# Substitutions in an antibody Fv against a gamma-glutamylcyclotransferase

Target, a gamma-glutamylcyclotransferase from Sphingobacteriaceae: MENNNSFNYFAYASNLKKSILEQRTGSKIQNYLQGRLLDYGFRFNVKNADGTARANIIVSESEDVFGAIYEIDNKYKETLLSTEPGYRLINVTIETETGNVPAFTFISDNDDENIYPSKDYLKSITEGAKEHKLPQEYLEFVVSMSK

Starting Fv: VH: QVQLQQSDAELVKPGASVKISCKASGYTFTDANIHWAKQKPEQGLEWIGYIRPYTGNTKYNEKFKGKATLTADKSSSTAYMQLNSLTSEDSAVYFCKRWFIAHWGQGTTLTVSS VL: DIQMTQSPASLSVSVGETVTITCRASENIKGKLAWYQQKQGKSPQLLVYAADYLYDGVPSRFSGSGSGTQYSLKINSLQSEDFGSYYCQHYLSLTLTFGGGTRLEIK

The two are predicted to dock like this:
């Protein structure tokens, strides 16, 4: 997960769009890799103060969450954490083309219903997913979860 | 374009086994689960189970445990369903279906007759 | 297991009429419901998913609605090509359940 100067971060939502993550961290992202988190499912079940939904993952046997692993300089860890209020870090193992990669990702215990993401938020997720060439049918599933 | 091509119709005797294939193309086979469904003539669709090609994990409708066995071959991008101890009640059209929502195989007709 | 109860089982109607088919789930499926049309001898074809989202290429005379445990498919101004069978299916989890089907016959 961490080494001397950096840690691996698994993004599955708006941080899939590299420009968003670079803005949030203040750092140029140069190392990233597509991967999947086994036995978790993507959901829009975390309520913002304005009533819109944010993305989350839940434990769900035989579902996958697709995303990107970014190598992040340790000095940006607290900055990244501050952008995800109401989420906690967990340690995960991400399956990639070339093997398993340990990483941190964000999870929330919230399970709110009848909430929907804003169009701009959903767009950032779908653009990020395309940027990393996540499977098309996974992208369709994510969109279906936003309805 | 996504396609699921199923094996040809089968005519078999009671007590035999059959293995129906579902060859996937137009996407990465290990990216999606493959579901199977049964449809008897003029009847509805019954979910049999799924296989997760990435891991080989399966889940079955309780009704089909012991009747159906689902496998997948990553190298040929093909899912399989074996049906054992066939009776006339197993005569049906069998479909494979890719997760998520839209893509179905063309169906494989199984006739169990003495 | 979530049970899906679909009604009516069959229906005879004339071209130009409006048809409503219903599907009830035994528990809240949060709008994660699809509708399929199946012509005789063919595989099911997706019409609607997410309860009300019309799939690409499906005529606008089809519409879906509902939430919670109660869902409907509506066909406005029925056409002769609309006869066949219709099925609802939830996808709240990977354990799929289909409704019992509705056979739509043209008078």
């Amino acid at each position: 997960m961490e080494n001397n100067n950096s840690f691996n971060y698994f993004a599955y939502a708006s941080n899939l769009k590299k420009s968003i993550l670079e803005q949030r961290t203040g750092s140029k992202i140069q190392n990233y890799l597509q991967g999947r988190l086994l036995d978790y499912g993507f959901r829009f079940n975390v309520k913002n103060a304005d009533g819109t939904a944010r993305a989350n993952i839940i434990v769900s046997e035989s579902e996958d969450v697709f995303g990107a692993i970014y190598e992040i300089d340790n000095k940006y860890k607290e900055t990244l954490l501050s952008t995800e209020p109401g989420y906690r870090l967990i340690n995960v193992t991400i399956e990639t083309e070339t093997g398993n990669v340990p990483a941190f990702t964000f999870i929330s215990d919230n399970d709110d219903e009848n909430i929907y993401p804003s169009k701009d938020y959903l767009k950032s997720i779908t653009e990020g997913a395309k940027e990393h060439k996540l499977p098309q049918e996974y992208l369709e599933f994510v969109v279906s979860m936003s309805k | 374009q996504v396609q699921l091509q199923q094996s040809d119709a089968e005519l078999v005797k009671p007590g035999a086994s059959v293995k129906i294939s579902c060859k996937a193309s137009g996407y990465t086979f290990t990216d999606a689960n493959i579901h199977w469904a049964k449809q008897k003539p003029e009847q509805g669709l019954e979910w049999i189970g799924y296989i997760r090609p990435y891991t080989g994990n399966t889940k079955y409708n309780e009704k089909f445990k012991g009747k159906a066995t689902l496998t997948a071959d990553k190298s040929s991008s093909t899912a399989y369903m074996q049906l054992n101890s066939l009776t006339s009640e197993d005569s049906a059209v069998y479909f494979c279906k890719r997760w998520f929502i839209a893509h179905w195989g063309q169906g494989t007709t199984l006739t169990v007759s003495s | 297991d979530i049970q899906m109860t679909q009604s009516p089982a069959s229906l005879s109607v004339s071209v130009g009429e409006t048809v409503t088919i219903t599907c009830r789930a035994s528990e809240n499926i949060k709008g994660k419901l699809a509708w399929y049309q199946q012509k005789q001898g063919k595989s099911p074809q997706l019409l609607v998913y997410a309860a009300d989202y019309l799939y690409d290429g499906v005529p606008s005379r089809f519409s879906g609605s509902g939430s919670g445990t109660q869902y409907s498919l509506k066909i406005n101004s029925l056409q002769s090509e609309d006869f066949g069978s219709y099925y609802c299916q939830h996808y709240l989890s990977l354990t799929l359940t289909f409704g019992g089907g509705t056979r739509l016959e043209i008078k």

Antibody residues are marked HC (heavy chain) or LC (light chain) and numbered sequentially along each chain; unmarked residues belong to the target. Every structure and outcome here is predicted, and none rests on a binding measurement.

One part of the site is a largely acidic stretch of strands and loops, including D39 and E61 through D64, with R36 and L38 alongside. It faces CDR-H1, CDR-H2 and CDR-L3. The other is a helix bearing E137, E140, F141, S144 and M145, followed by the terminal K147. It faces CDR-H3 and the light chain.

Each candidate is compared with its parent, the best design so far.

## HC R52D/LC L94N

The calculation strongly disfavors HC R52D/LC L94N. In the parent, HC R52 forms salt bridges with D39 and D64, while LC L94 rests against S62 and E63. The candidate cannot be placed reliably on the target. An aspartate facing two carboxylates is probably repelled, although this pair does not isolate either substitution.

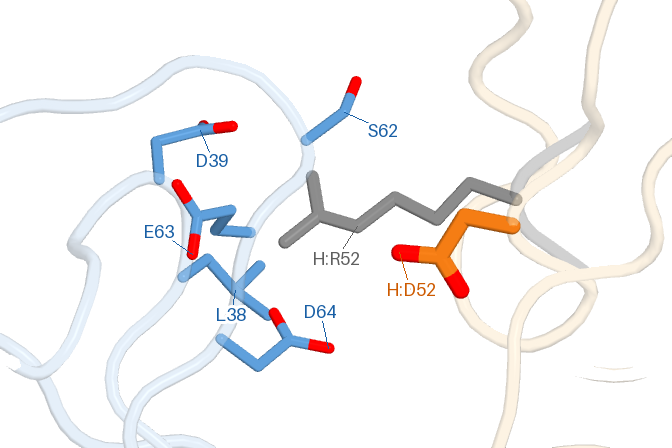
HC R52D, overlaid on the parent's pose near D39 and D64, with the old side chain gray, the new one orange and target residues blue. Here and below, any dashes link polar atoms that lie close in one sampled model; the text follows the consensus of the predictions, so the two can differ.

## LC A50W

With LC A50W, predicted binding is much weaker. The CDR-L2 alanine touches K147; tryptophan also reaches V143 and S144 and hydrogen-bonds to the S144 backbone. However, LC Y49 loses S144 and LC L94 loses E63, suggesting that the bulky ring gains contacts by disturbing the wider fit.

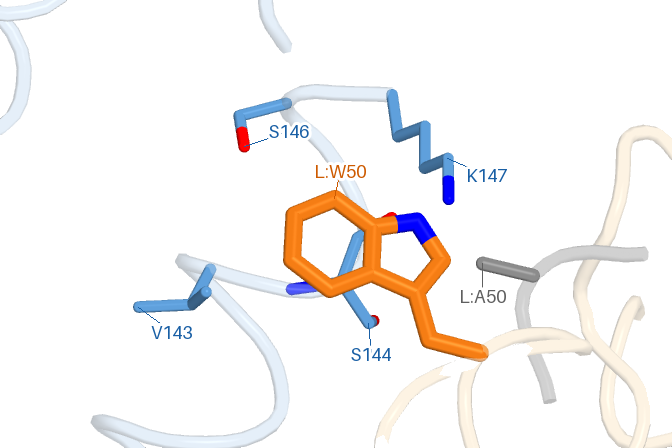
LC A50W beside V143, S144 and K147.

## HC R52K

HC R52K improves the modelled interface and becomes the parent. Lysine keeps both salt bridges, gives up packing with L38 and S62, and moves its backbone hydrogen bond from E63 to E61. HC Y50 loses its hydrogen bond to S62, but HC T55 now meets L38, HC K59 pairs with E61, and LC K30 with D111. A slimmer cation may let the loops settle better while still complementing the acidic patch.

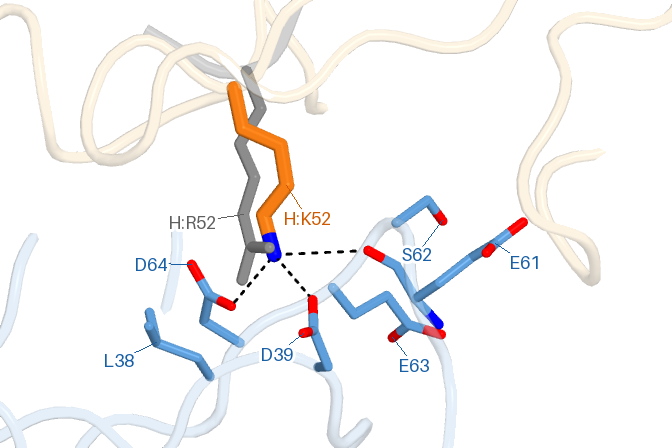
HC R52K among D39, E61, E63 and D64.

## HC R98G/LC L94I

The modelled interface deteriorates sharply with HC R98G/LC L94I. In CDR-H3, glycine removes the arginine's salt bridge and packing with E137. Isoleucine sits against S62, which the leucine only grazes in this parent. New contacts from HC W99 to E137 and Y138 do not compensate. The missing charge pair is a plausible cause, though not tested alone.

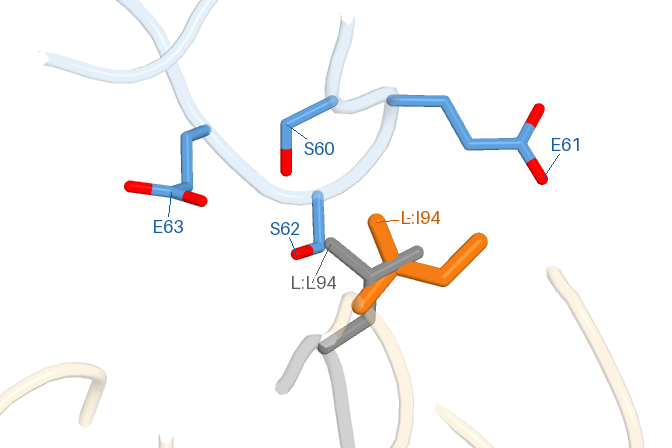
LC L94I near S62 and E63.

## HC T55S

Predicted binding is weaker for HC T55S. The CDR-H2 threonine leans on L38, whereas serine makes no lasting target contact. The two differ by a methyl group, so the loss of a small hydrophobic contact probably outweighs a new hydrogen bond from LC Y49 to K147.

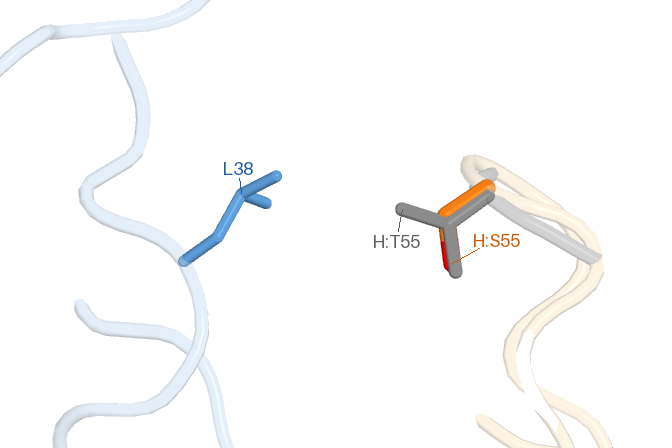
HC T55S next to L38.

## HC K59N

HC K59N leaves predicted binding essentially unchanged, and the parent is retained. The salt bridge from CDR-H2 to E61 disappears with nothing in its place. Charge pairs can contribute little when water solvates the separated partners well, which may be the case here.

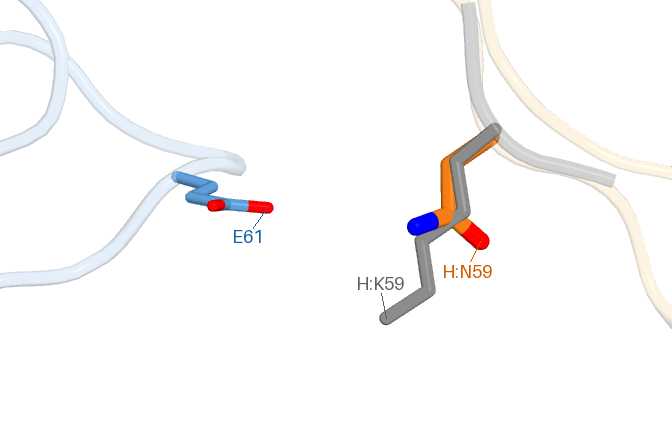
HC K59N with E61.

## HC D31S/K52N

HC D31S/K52N is heavily disfavored by the calculation. The parent pairs HC D31 with R36, and HC K52 with D39 and D64. With both side chains neutral, no dependable binding orientation emerges. These complementary charges likely help anchor the heavy chain, but their shares cannot be separated.

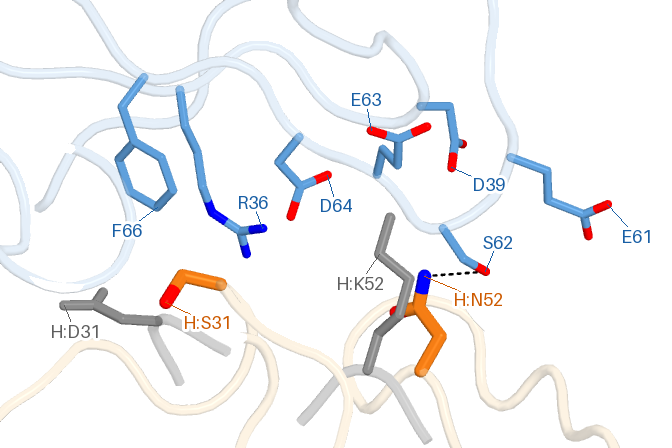
HC D31S/K52N near R36, D39 and D64.

## LC A50R/L94I

For LC A50R/L94I, predicted binding is far weaker. Arginine preserves the alanine's contact with K147 and adds a hydrogen bond to its backbone. Isoleucine again meets S62, while HC T55 loses L38. Crowding at LC position 50 would fit the tryptophan result, but LC L94I has now appeared in two disfavored pairs and may contribute.

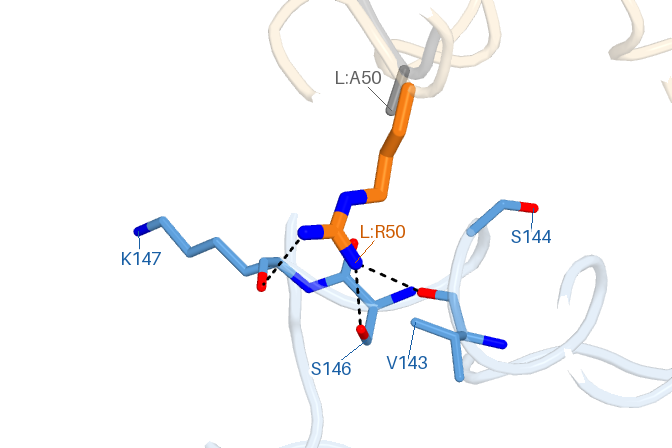
LC A50R alongside S144 and K147.

## LC K32L/L94R

Under LC K32L/L94R, the modelled interface deteriorates markedly. In CDR-L1, leucine maintains the lysine's contact with M145 but cannot reproduce its hydrogen bond to the K147 backbone. Arginine merely brushes S62. LC A50 also loses K147, and LC K30 its bridge to D111. A looser hold on the target's terminus may be part of the cost.

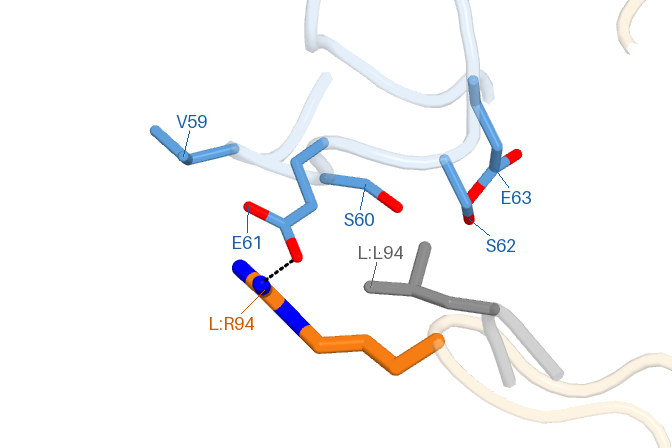
LC L94R by the stretch from V59 to E63.

## LC K32H/Y53G

The calculation also strongly disfavors LC K32H/Y53G. Histidine only skims F141 and M145 and lacks the hydrogen bond to K147. Glycine removes the CDR-L2 ring that lies against K147, and LC A50 loses that residue too. Both substitutions reduce contact with the terminus, so either could be responsible.

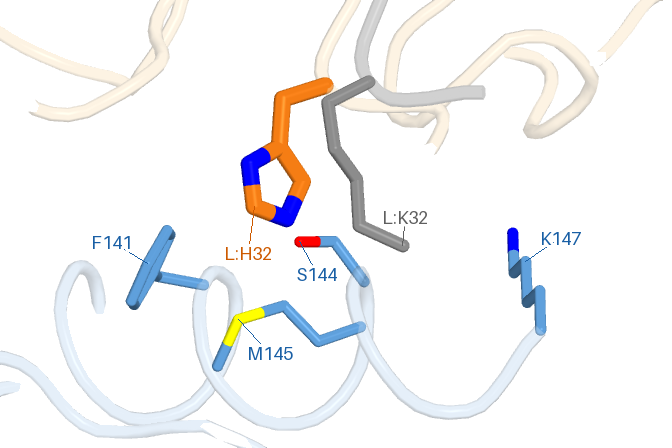
LC K32H near F141, M145 and K147.

## HC I101L/LC L94N

Predicted binding is stronger with HC I101L/LC L94N, and both substitutions pass into the parent. Asparagine turns a marginal contact into packing and a hydrogen bond with S62, chemistry that suits this polar loop. HC position 101 has no persistent target contact before or after, but could act through the shape of CDR-H3. Elsewhere, HC D31 gains F66, while the bridges to E61 and D111 lapse.

The presence of LC L94N here also suggests that HC R52D is the main liability in the first candidate.

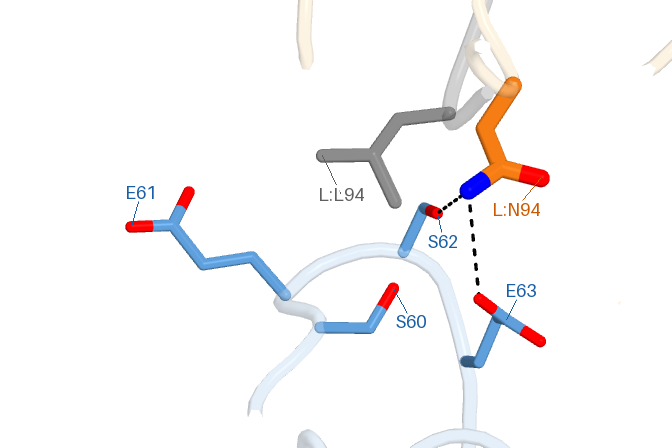
LC L94N beside S62 and its neighbors.

## HC K52R/R98A

HC K52R/R98A makes predicted binding much weaker. The restored arginine retains the bridges to D39 and D64 and hydrogen-bonds to the backbones of E61 and E63, but alanine abandons E137. The reversion probably costs something, given the earlier preference for lysine. Still, a second large setback on removing HC R98 points toward its salt bridge.

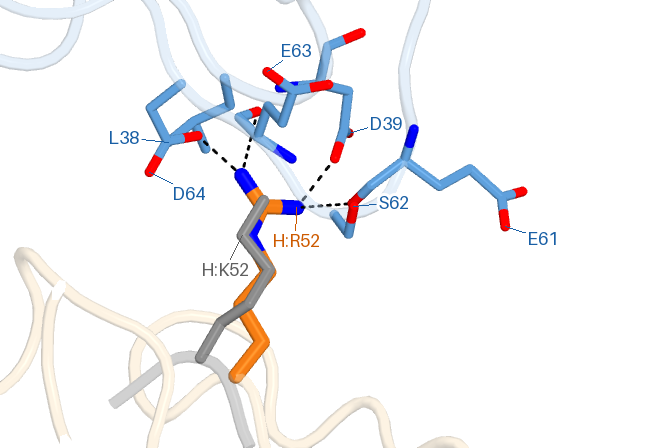
HC K52R among D39, E61, E63 and D64.

## LC S93N/T95P

The modelled interface deteriorates with LC S93N/T95P. Neither CDR-L3 position holds the target before or after, so direct contacts offer no explanation. LC N94 loses its packing with S62 and LC K32 its hydrogen bond to K147, perhaps because the loop changes shape; proline in particular restricts the backbone.

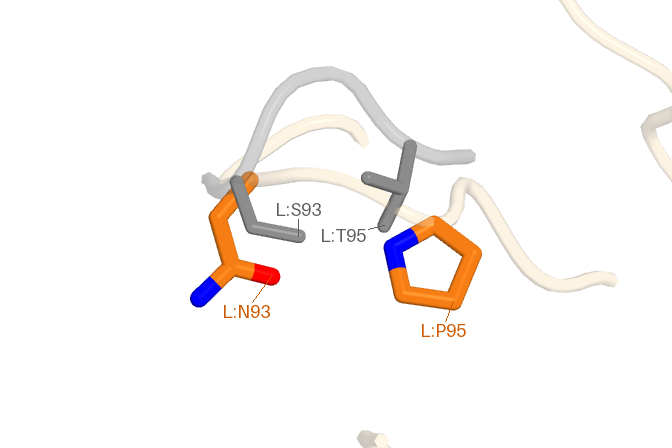
LC S93N/T95P, with no target residue close enough to draw.

## HC A32N/LC K32L

HC A32N/LC K32L is strongly disfavored by the calculation. In CDR-H1, asparagine packs against and hydrogen-bonds to E137, which alanine scarcely reaches, though HC D31 loses F66. Leucine again keeps M145 but forfeits the bond to K147. Every replacement of LC K32 shares that loss, making it a likely factor, although none is tested alone.

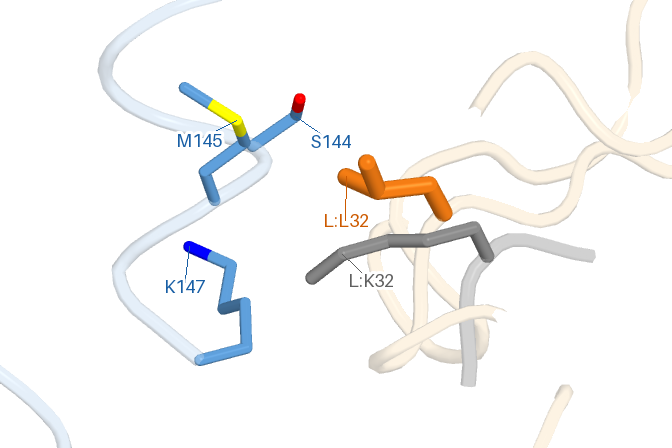
LC K32L near S144, M145 and K147.

## What this target wants from a binder

The best design carries HC R52K/I101L and LC L94N, and its predicted binding is much stronger than that of the starting Fv, with a confidently modelled interface.

Final Fv: VH: QVQLQQSDAELVKPGASVKISCKASGYTFTDANIHWAKQKPEQGLEWIGYIKPYTGNTKYNEKFKGKATLTADKSSSTAYMQLNSLTSEDSAVYFCKRWFLAHWGQGTTLTVSS VL: DIQMTQSPASLSVSVGETVTITCRASENIKGKLAWYQQKQGKSPQLLVYAADYLYDGVPSRFSGSGSGTQYSLKINSLQSEDFGSYYCQHYLSNTLTFGGGTRLEIK

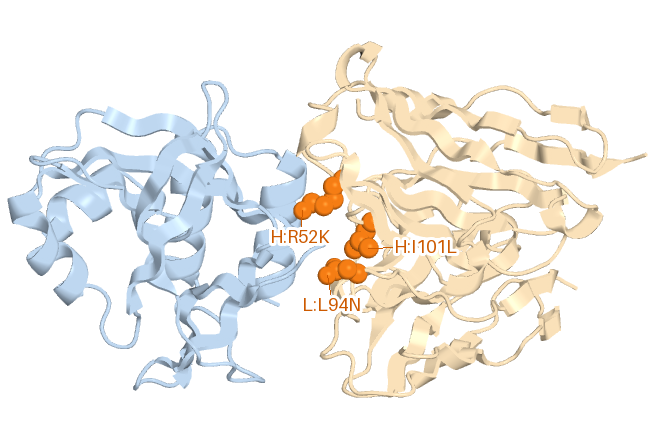
The whole final complex, with the target pale blue, the binder pale orange and side chains that differ from the start as orange spheres.

The predictions favor matched charges on the heavy chain: a cation at HC position 52, preferably lysine, for D39 and D64; HC R98 for E137; and HC D31 for R36. The evidence for needing these charges comes from paired substitutions, while the bridge from HC K59 appears dispensable. Threonine is preferred to serine at HC position 55. The aromatic HC Y54 covers R36, L38 and E95, and HC W99 and HC F100 cover F141, although these three are never varied.

On the light chain, the favored arrangement surrounds K147 with a hydrogen-bonding LC K32, a small LC A50 and an aromatic LC Y53, and offers the polar LC N94 to S62. The calculations argue against neutralizing or reversing the central charges, adding bulk at LC position 50, or changing both neighbors of LC N94 as in LC S93N/T95P. Extra contacts alone do not ensure stronger predicted binding.